# Side-chain swaps in an antibody against an ABM domain

How does an antibody grip a surface that mixes charged side chains, greasy patches and exposed backbone? Each needs a different partner, and every polar group pulled out of water needs a replacement hydrogen bond. That was the problem posed by this site on an ABM domain-containing protein from Actinomycetota.

Target: MAELQVIARHTIAEGKENETLALYPMLAEASRAEPGNVAFEVYQQVGDPRRVMIYERYASRDAFDAHRETPHFKELVLGQIVPRLADRVVESFDVAD

Starting antibody Fv: VH: QVQLVQSGAEVKKPGASVKVSCKAFGYRSTDLFIHWVRQAPGQGLEWVGWIDLESGKTNYAQKFQGRVTMTRDTSISTAYMELSRLRSDDTAVYYCARSFVDRGRLGIWGQGTMVTVSS VL: DIQMTQSPSSVSASVGDRVTIACRASESLDNHLNWYQQRPGKAPQLLIYAEANLKSGVPSRFSGSGSGTDFTLTINSLQPEDFATYYCQQGYSGPLTFGGGTKLEIK

Computed backbone of the complex, before any changes:
């Protein structure tokens, strides 16, 4: 069963940087505690505080589907982070080997 | 850039069904929620429901439960809305629109599909 | 369901005027309130999201303010292309709901 790599790219709305950035550590901690999560790493672009990338790795696509149903995804991602984003792109890739 | 292109205008008789399509172009996200919003002539905007293009999960406004069915074909990145047992007060422009998640704002809109129900 | 009350229902104004449109929610939205512009014969387009954030490409003469239940869209120095209908919308809780719209007409 192939692992799944997920790249989430966020552009934070202008003026919302500090309040939004404060949410990612809580999301990362909760996401790493999921049984099917292999990695959840949050990066900020050097020189642009509005640009955040999240590197995610899951044991399977079912594990990623479960991630999207968690309370922390619904509360933090859907309820708090996304409303403060100007843009969001999520891409997934099956990992060979 | 995501772009939404809808099927053409429809003229139907009362009691018929209509199926409107909404094709997403430039789409590169695995999460894409398509909402349907209608606007009767001279009236405001009314939310009909959404479909998650990835999972096929749907959520309908209570007013449309039992008459609306939303489906999708992931191979062509297309959402569909079918409204059955049409009445004259279903005459409206039907829009599709995209959100990042199952709620929030509608950032990208289709051009609209006029559905006219007349005897 | 959260009800959205928009006022006024219509406004007549001239190019260069300042116009204010109000939106009130039946429950607190925090600042999760969106504004749309709809030009005659066109689809609505997102103008402002999360209360005060301009969508990319929207002129700075548009601004949003407010929080909780009371929100305002302001247009400074109206331009000919601003004559349209404006809708507020919440997607914070329950089904998405829209205000009744405010039609902005040239005087």
């Amino acid at each position: 069963m192939a692992e799944l790599q997920v790249i989430a790219r966020h552009t934070i709305a202008e003026g919302k940087e500090n309040e939004t950035l404060a949410l990612y550590p809580m999301l990362a901690e909760a996401s790493r505690a999921e049984p099917g999560n292999v990695a959840f790493e949050v990066y900020q672009q050097v020189g642009d505080p509005r640009r955040v990338m999240i590197y995610e790795r899951y044991a399977s696509r079912d594990a990623f589907d479960a991630h999207r149903e968690t309370p922390h995804f619904k509360e933090l991602v859907l309820g708090q982070i996304v409303p403060r984003l100007a843009d969001r792109v999520v891409e997934s890739f099956d990992v060979a080997d | 850039q995501v772009q939404l292109v809808q099927s053409g205008a429809e003229v139907k008789k009362p009691g018929a069904s209509v199926k409107v399509s909404c094709k997403a172009f430039g789409y590169r996200s695995t999460d894409l929620f398509i909402h349907w919003v209608r606007q009767a002539p001279g009236q405001g905007l009314e939310w009909v429901g959404w479909i998650d293009l990835e999972s096929g999960k749907t959520n309908y406004a209570q007013k449309f439960q039992g008459r609306v069915t939303m489906t999708r074909d992931t191979s062509i990145s297309t959402a569909y809305m079918e409204l059955s047992r049409l009445r004259s007060d279903d005459t409206a422009v039907y829009y599709c629109a995209r959100s990042f998640v199952d709620r929030g704002r509608l950032g990208i809109w289709g051009q609209g599909t006029m559905v006219t129900v007349s005897s | 369901d959260i009800q959205m009350t928009q006022s006024p229902s219509s406004v007549s104004a001239s190019v260069g005027d300042r116009v204010t449109i109000a939106c009130r929610a039946s429950e607190s939205l925090d600042n999760h309130l969106n504004w749309y512009q709809q030009r005659p014969g066109k689809a609505p387009q997102l103008l402002i999201y999360a209360e005060a954030n301009l969508k990319s490409g929207v002129p700075s003469r548009f601004s949003g303010s407010g929080s909780g239940t009371d929100f305002t869209l302001t247009i400074n120095s109206l331009q000919p292309e601003d004559f349209a209908t404006y809708y507020c919308q919440q997607g914070y809780s329950g089904p998405l709901t829209f205000g009744g719209g405010t039609k902005l007409e040239i005087k």

Every structure and outcome here reflects a prediction model's view, not a lab measurement. Each variant was compared with the baseline, the best design up to that point. Antibody residues are marked heavy or light and numbered sequentially along each chain; all others are the target's.

## Light A52E

Light A52, in CDR-L2, had no steady contact with the target. According to the prediction, swapping it for glutamate improved binding, and this variant became the baseline. The glutamate formed a salt bridge with K16, probably the source of the gain, and light H32 picked up a hydrogen bond to the L78 backbone.

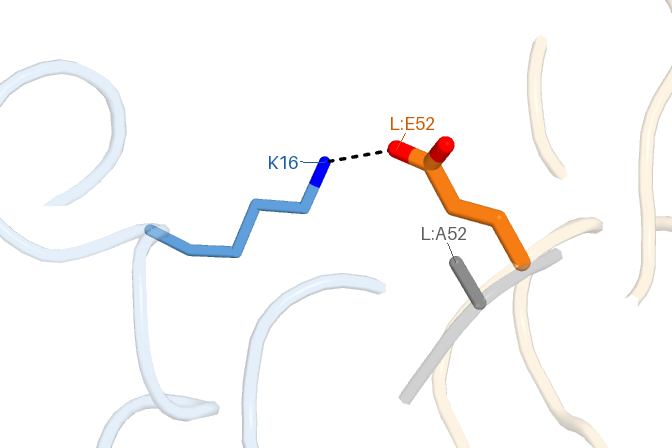
Light A52E beside K16, with the old side chain gray, the new one orange and target residues blue. In every panel, a dashed line is a polar contact in that particular model; some don't hold up in repeat predictions, and the text doesn't count them.

## Heavy R105P

Heavy R105, in CDR-H3, hydrogen-bonded to the backbone of V82 and L85 in a target loop. Benchmarked against the baseline, the proline variant ranked far lower for predicted binding. No reliable pose emerged. Proline cannot donate those hydrogen bonds and may also have distorted CDR-H3.

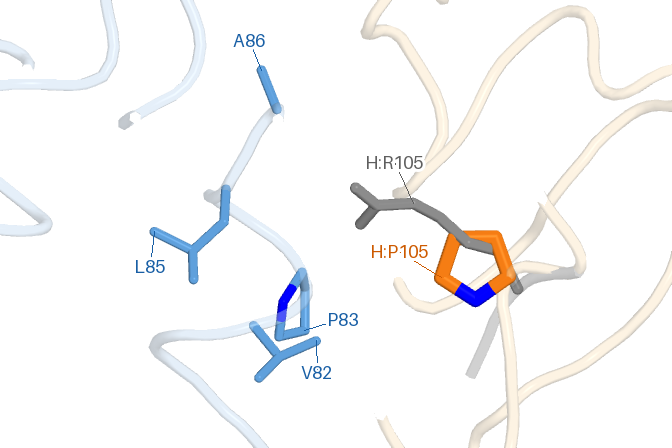
Heavy R105P laid onto the baseline pose, near V82 and L85.

## Heavy R105T

Threonine next replaced the same backbone-binding arginine. Heavy R105T looked like a large step backward in the model, which could not place the antibody confidently. Threonine can donate a hydrogen bond, but was probably too short to reach the loop.

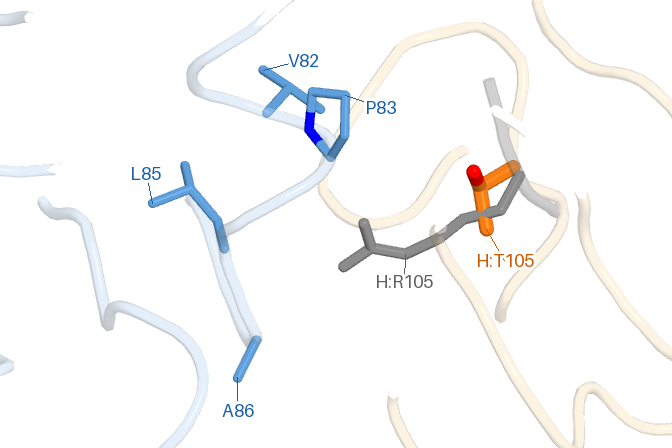
Heavy R105T overlaid on the baseline pose, beside V82 and L85.

## Heavy K57I

Heavy K57, in CDR-H2, formed a salt bridge with E69. In simulations of the complex, the isoleucine variant was predicted to bind less favorably than the baseline. Isoleucine found no steady partner. Light-chain contacts shifted, including a new salt bridge from light D30 to R84, but apparently did not make up for the lost charge pair.

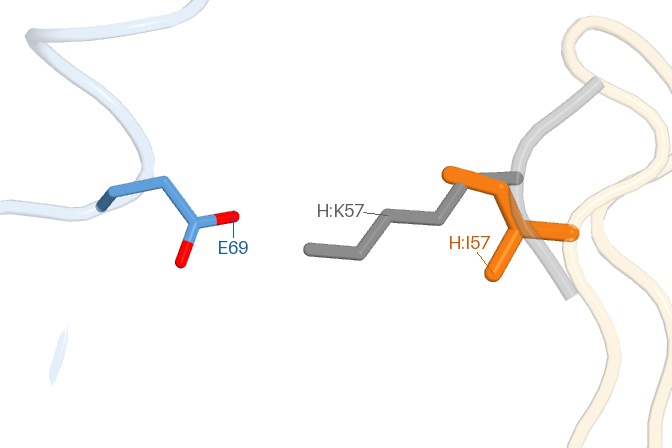
Heavy K57I with E69.

## Heavy D31G

Heavy D31, in CDR-H1, paired with R68 and R88 and rested against V90. With glycine there, the antibody was predicted to hold the target less firmly. Glycine kept none of those contacts, suggesting that an acid near these arginines was useful.

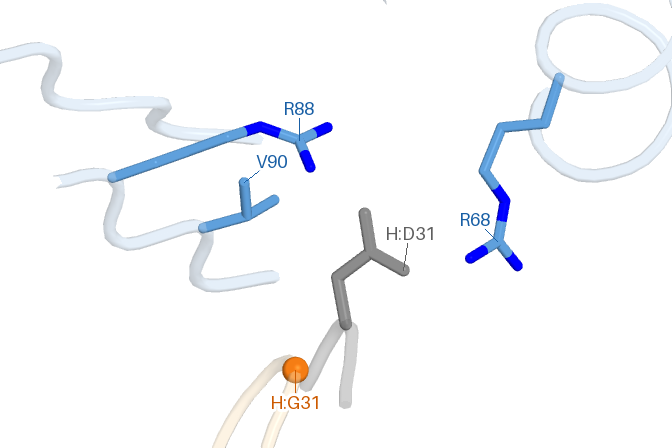
Heavy D31G with R68, R88 and V90.

## Heavy F100R

Heavy F100, in CDR-H3, lay against D87 and R88, and its backbone hydrogen-bonded to R88. The arginine variant was predicted to bind about as well as the baseline, and was not kept. Arginine formed a salt bridge with D87, bonded to the R88 backbone and touched R88 and V89. Losses elsewhere, including the bridge from heavy D31 to R88, may have cancelled the benefit.

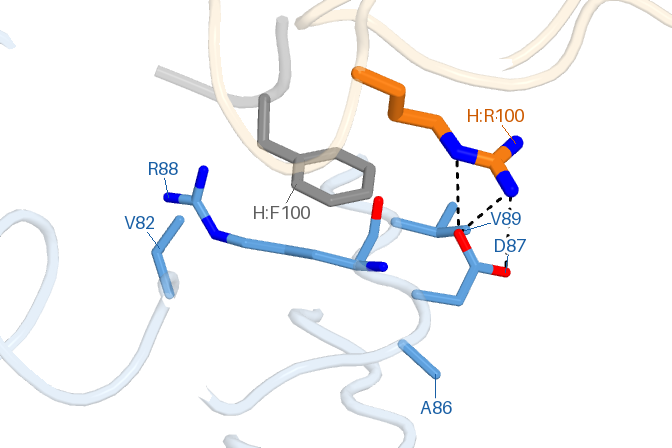
Heavy F100R with D87, R88 and V89.

## Heavy R105A

This swap trimmed heavy R105, the partner of the V82 and L85 backbone, to a methyl group. Against the baseline, it ranked far lower for computed binding and gave no dependable pose. Alanine is easy on most backbones, so the missing arginine side chain was the likely cause.

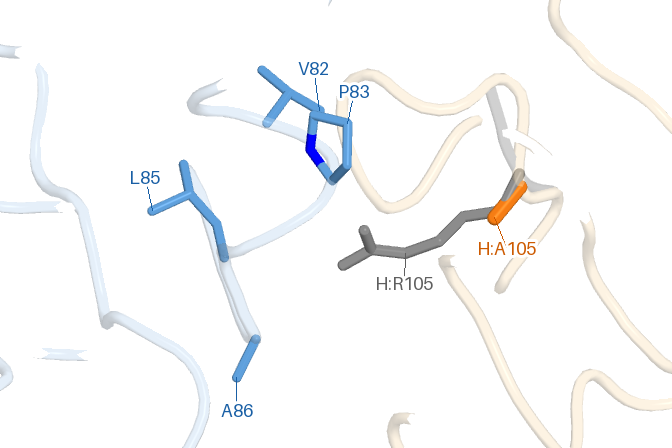
Heavy R105A placed on the baseline pose, near V82 and L85.

## Light Y49W

Light Y49, a framework residue, sat against A13, L85 and A86. Honestly, the tryptophan variant looked like a wash in the prediction, so tyrosine stayed. Tryptophan preserved that packing, reached P83 and hydrogen-bonded to its backbone. Either aromatic ring seemed to cover the patch adequately.

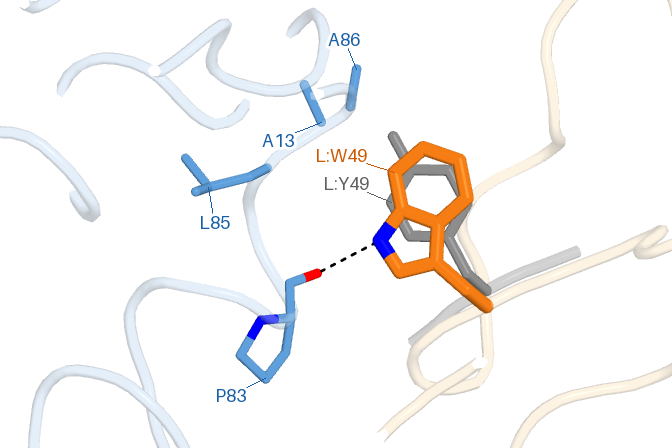
Light Y49W with A13, P83, L85 and A86.

## Light Y49M

Methionine replaced the light Y49 ring over A13, L85 and A86. In simulations, this variant was predicted to bind far less favorably than the baseline, and its placement was uncertain. Being hydrophobic was apparently insufficient: a flexible chain lacks a ring's broad, rigid face.

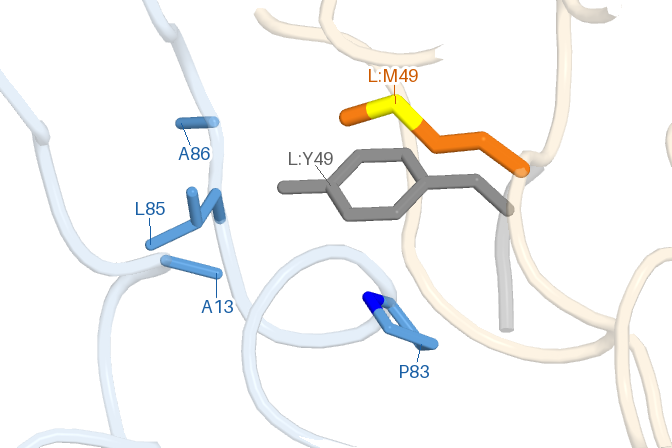
Light Y49M laid onto the baseline pose, by A13, L85 and A86.

## Heavy D52G

Heavy D52, in CDR-H2, made a salt bridge with R68. With glycine instead, the modelled antibody held the target about as firmly, and the baseline stood. Glycine had no lasting contact, while heavy S29 gained one with V89. Other nearby acids may have made this bridge dispensable.

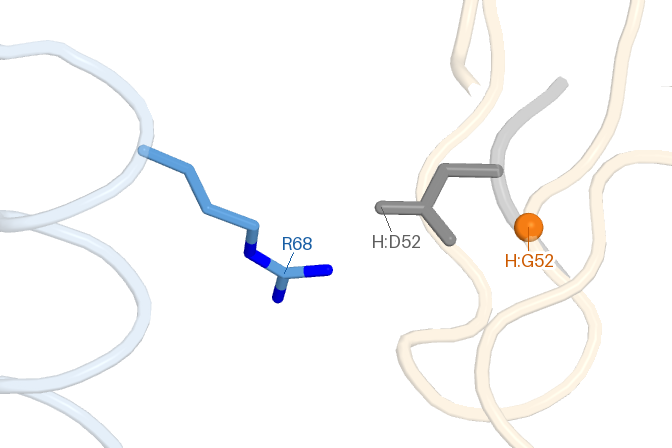
Heavy D52G with R68.

## Light N53V

Light N53, in CDR-L2, only grazed A13, K16 and P83. According to the prediction, valine made little difference, and it was not carried forward. It settled against A13 and K16, but hydrogen bonds from heavy R105 to V82 and from light H32 to L78 disappeared, perhaps an even trade.

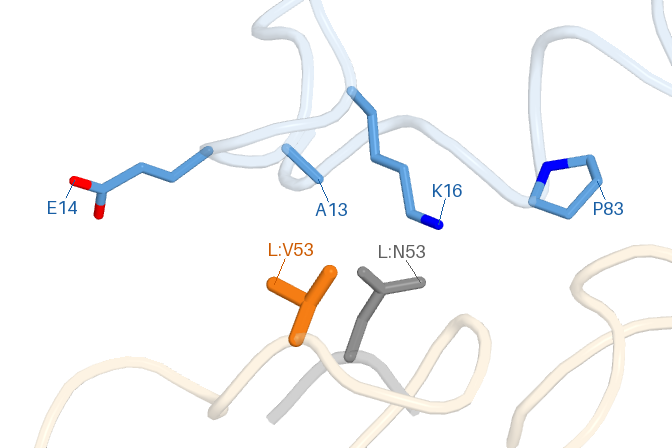
Light N53V with A13, K16 and P83.

## Heavy D31P

Proline replaced heavy D31, which had engaged R68, R88 and V90. Compared with the baseline, the variant ranked lower for predicted binding. Proline still touched V90, and heavy R98 gained a hydrogen bond to the R88 backbone. As with glycine, the missing negative charge was the likeliest explanation.

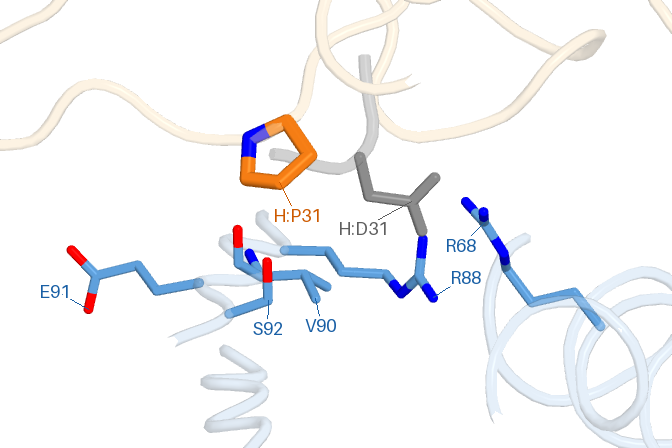
Heavy D31P with R68, R88 and V90.

## Light Y49P

Light Y49, which covered A13, L85 and A86, was swapped for proline. In the model this looked like a major step backward, with no convincing pose. Losing the ring probably hurt, as with methionine, and proline may also have strained the framework.

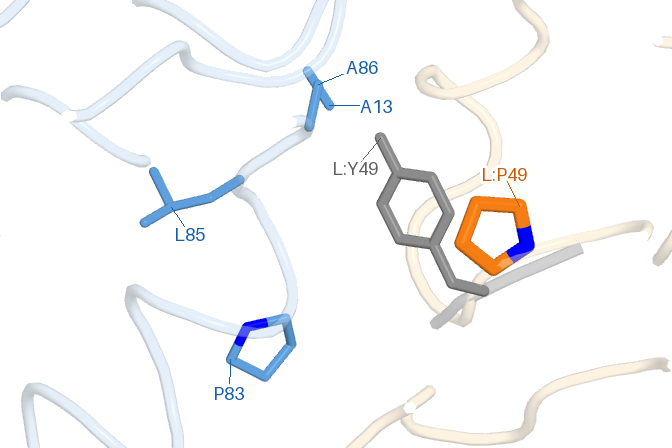
Light Y49P overlaid on the baseline pose, by A13, L85 and A86.

## Heavy F100W

Tryptophan enlarged the heavy F100 ring that lay against D87 and R88. The variant was predicted to bind more favorably, and it became the baseline, with light A52E still in place. The indole kept that packing and extended to V82, while heavy V101 reached F73. Broader coverage plausibly outweighed the losses, which included the bridge from heavy D31 to R68.

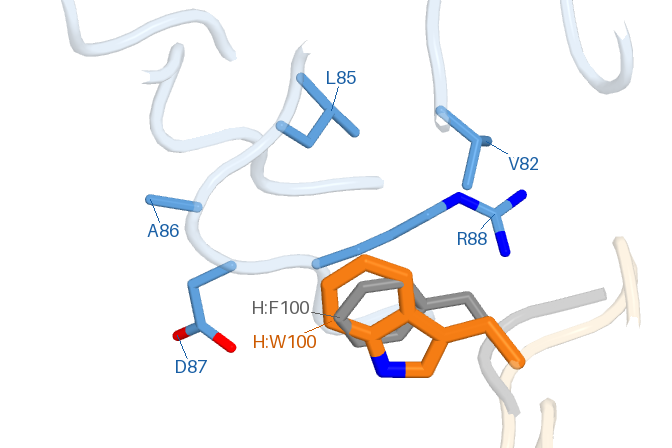
Heavy F100W with V82, D87 and R88.

## Heavy W100L

Heavy W100 now spanned V82, D87 and R88. With leucine in its place, the antibody was predicted to hold the target far less firmly. Leucine merely brushed D87. Although heavy V101 took over some contacts, the position seemed to need a longer or broader side chain.

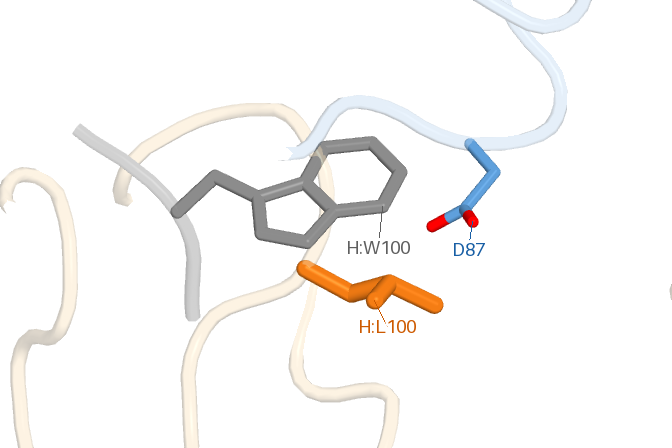
Heavy W100L near D87, with the baseline antibody laid onto the variant's pose.

## Heavy R105Y

In this baseline, heavy R105 hydrogen-bonded to the backbone of V82, P83 and L85. The prediction had the tyrosine variant binding far worse. Tyrosine kept only the bond to L85. Its hydroxyl apparently could not replace arginine's guanidinium group, which can donate to several carbonyls at once.

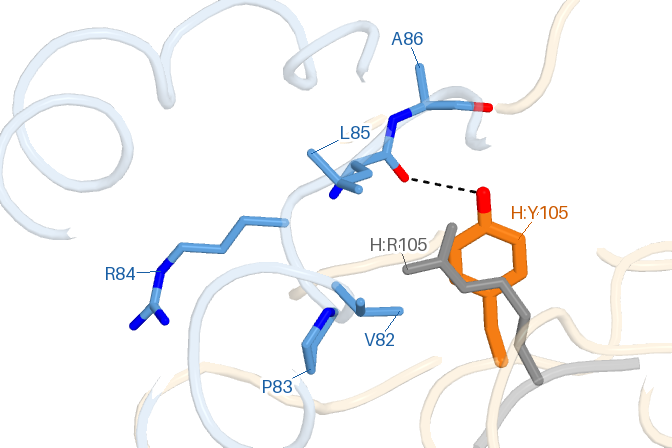
Heavy R105Y with V82, P83 and L85.

## Light A50L

Light A50, in CDR-L2, nestled against P83. Benchmarked against the baseline, the leucine variant ranked far lower for predicted binding. With no trustworthy pose, contacts could not explain why, though crowding against P83 is a reasonable guess.

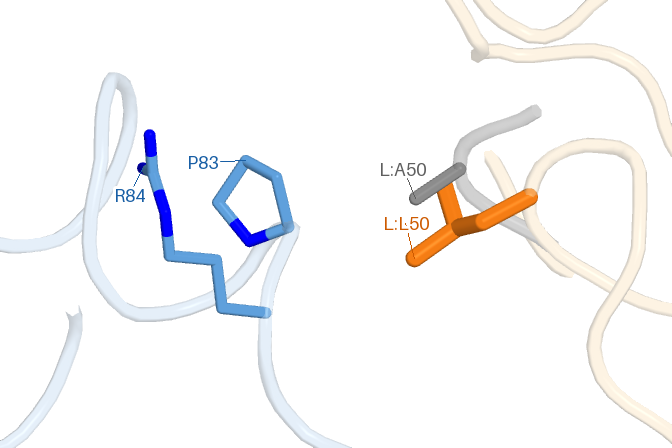
Light A50L with P83 and R84.

## Heavy V101L

Heavy V101, in CDR-H3, touched the helical residues F73 and L78. The leucine variant looked like an improvement in the model and was kept. Leucine retained those partners and added R88, while heavy W100 reached L85 and heavy R103 regained L78. The extra carbon probably filled this hydrophobic patch better, even though heavy D102 lost contact with L78 and V82.

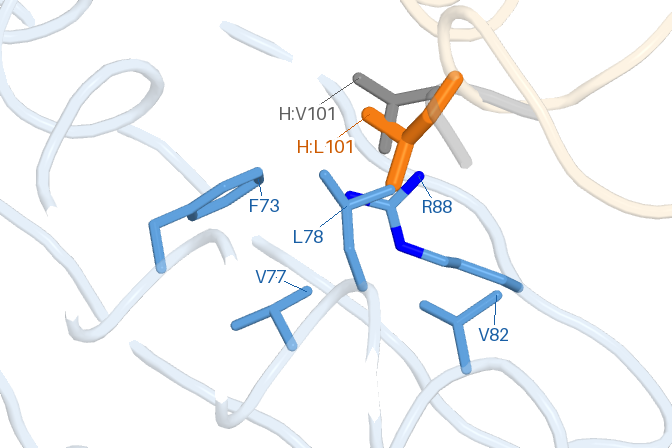
Heavy V101L with F73, L78 and R88.

## Light A52E, heavy F100W and heavy V101L together

The best design carried these three swaps. It ranked far above the start for predicted binding, with a confidently modelled interface.

Final antibody Fv: VH: QVQLVQSGAEVKKPGASVKVSCKAFGYRSTDLFIHWVRQAPGQGLEWVGWIDLESGKTNYAQKFQGRVTMTRDTSISTAYMELSRLRSDDTAVYYCARSWLDRGRLGIWGQGTMVTVSS VL: DIQMTQSPSSVSASVGDRVTIACRASESLDNHLNWYQQRPGKAPQLLIYAEENLKSGVPSRFSGSGSGTDFTLTINSLQPEDFATYYCQQGYSGPLTFGGGTKLEIK

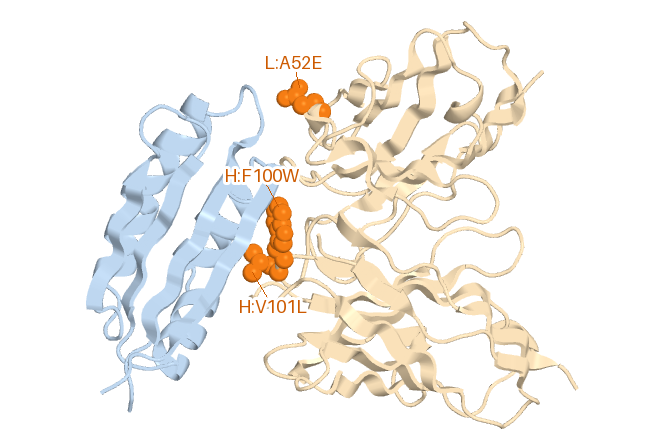
The final complex, with the target pale blue, the antibody pale orange and side chains that differ from the start as orange spheres.

## What this target wants

The predictions favored an interface built around CDR-H3. Arginine at heavy 105 bound the backbone of the target's V82 to L85 loop, and proline, threonine, alanine and tyrosine all fell far short. Heavy 100 needed size: tryptophan did best, arginine matched phenylalanine, and leucine was far behind tryptophan. At heavy 101, leucine suited F73 and L78 better than valine.

On the light chain, the models favored an aromatic ring at light 49 and a small alanine at light 50. Around that core they favored complementary charges, with glutamate at light 52 facing K16, aspartate at heavy 31 facing R88, and lysine at heavy 57, which paired with E69 in an earlier baseline. Heavy 52 and light 53 each tolerated the swap tried there.

The changes to avoid, by these predictions, were removing the backbone-binding arginine or those useful charges, trading the aromatic rings for aliphatic side chains, and adding bulk at light 50. New contacts alone were a poor guide, since several variants gained them without any rise in predicted binding.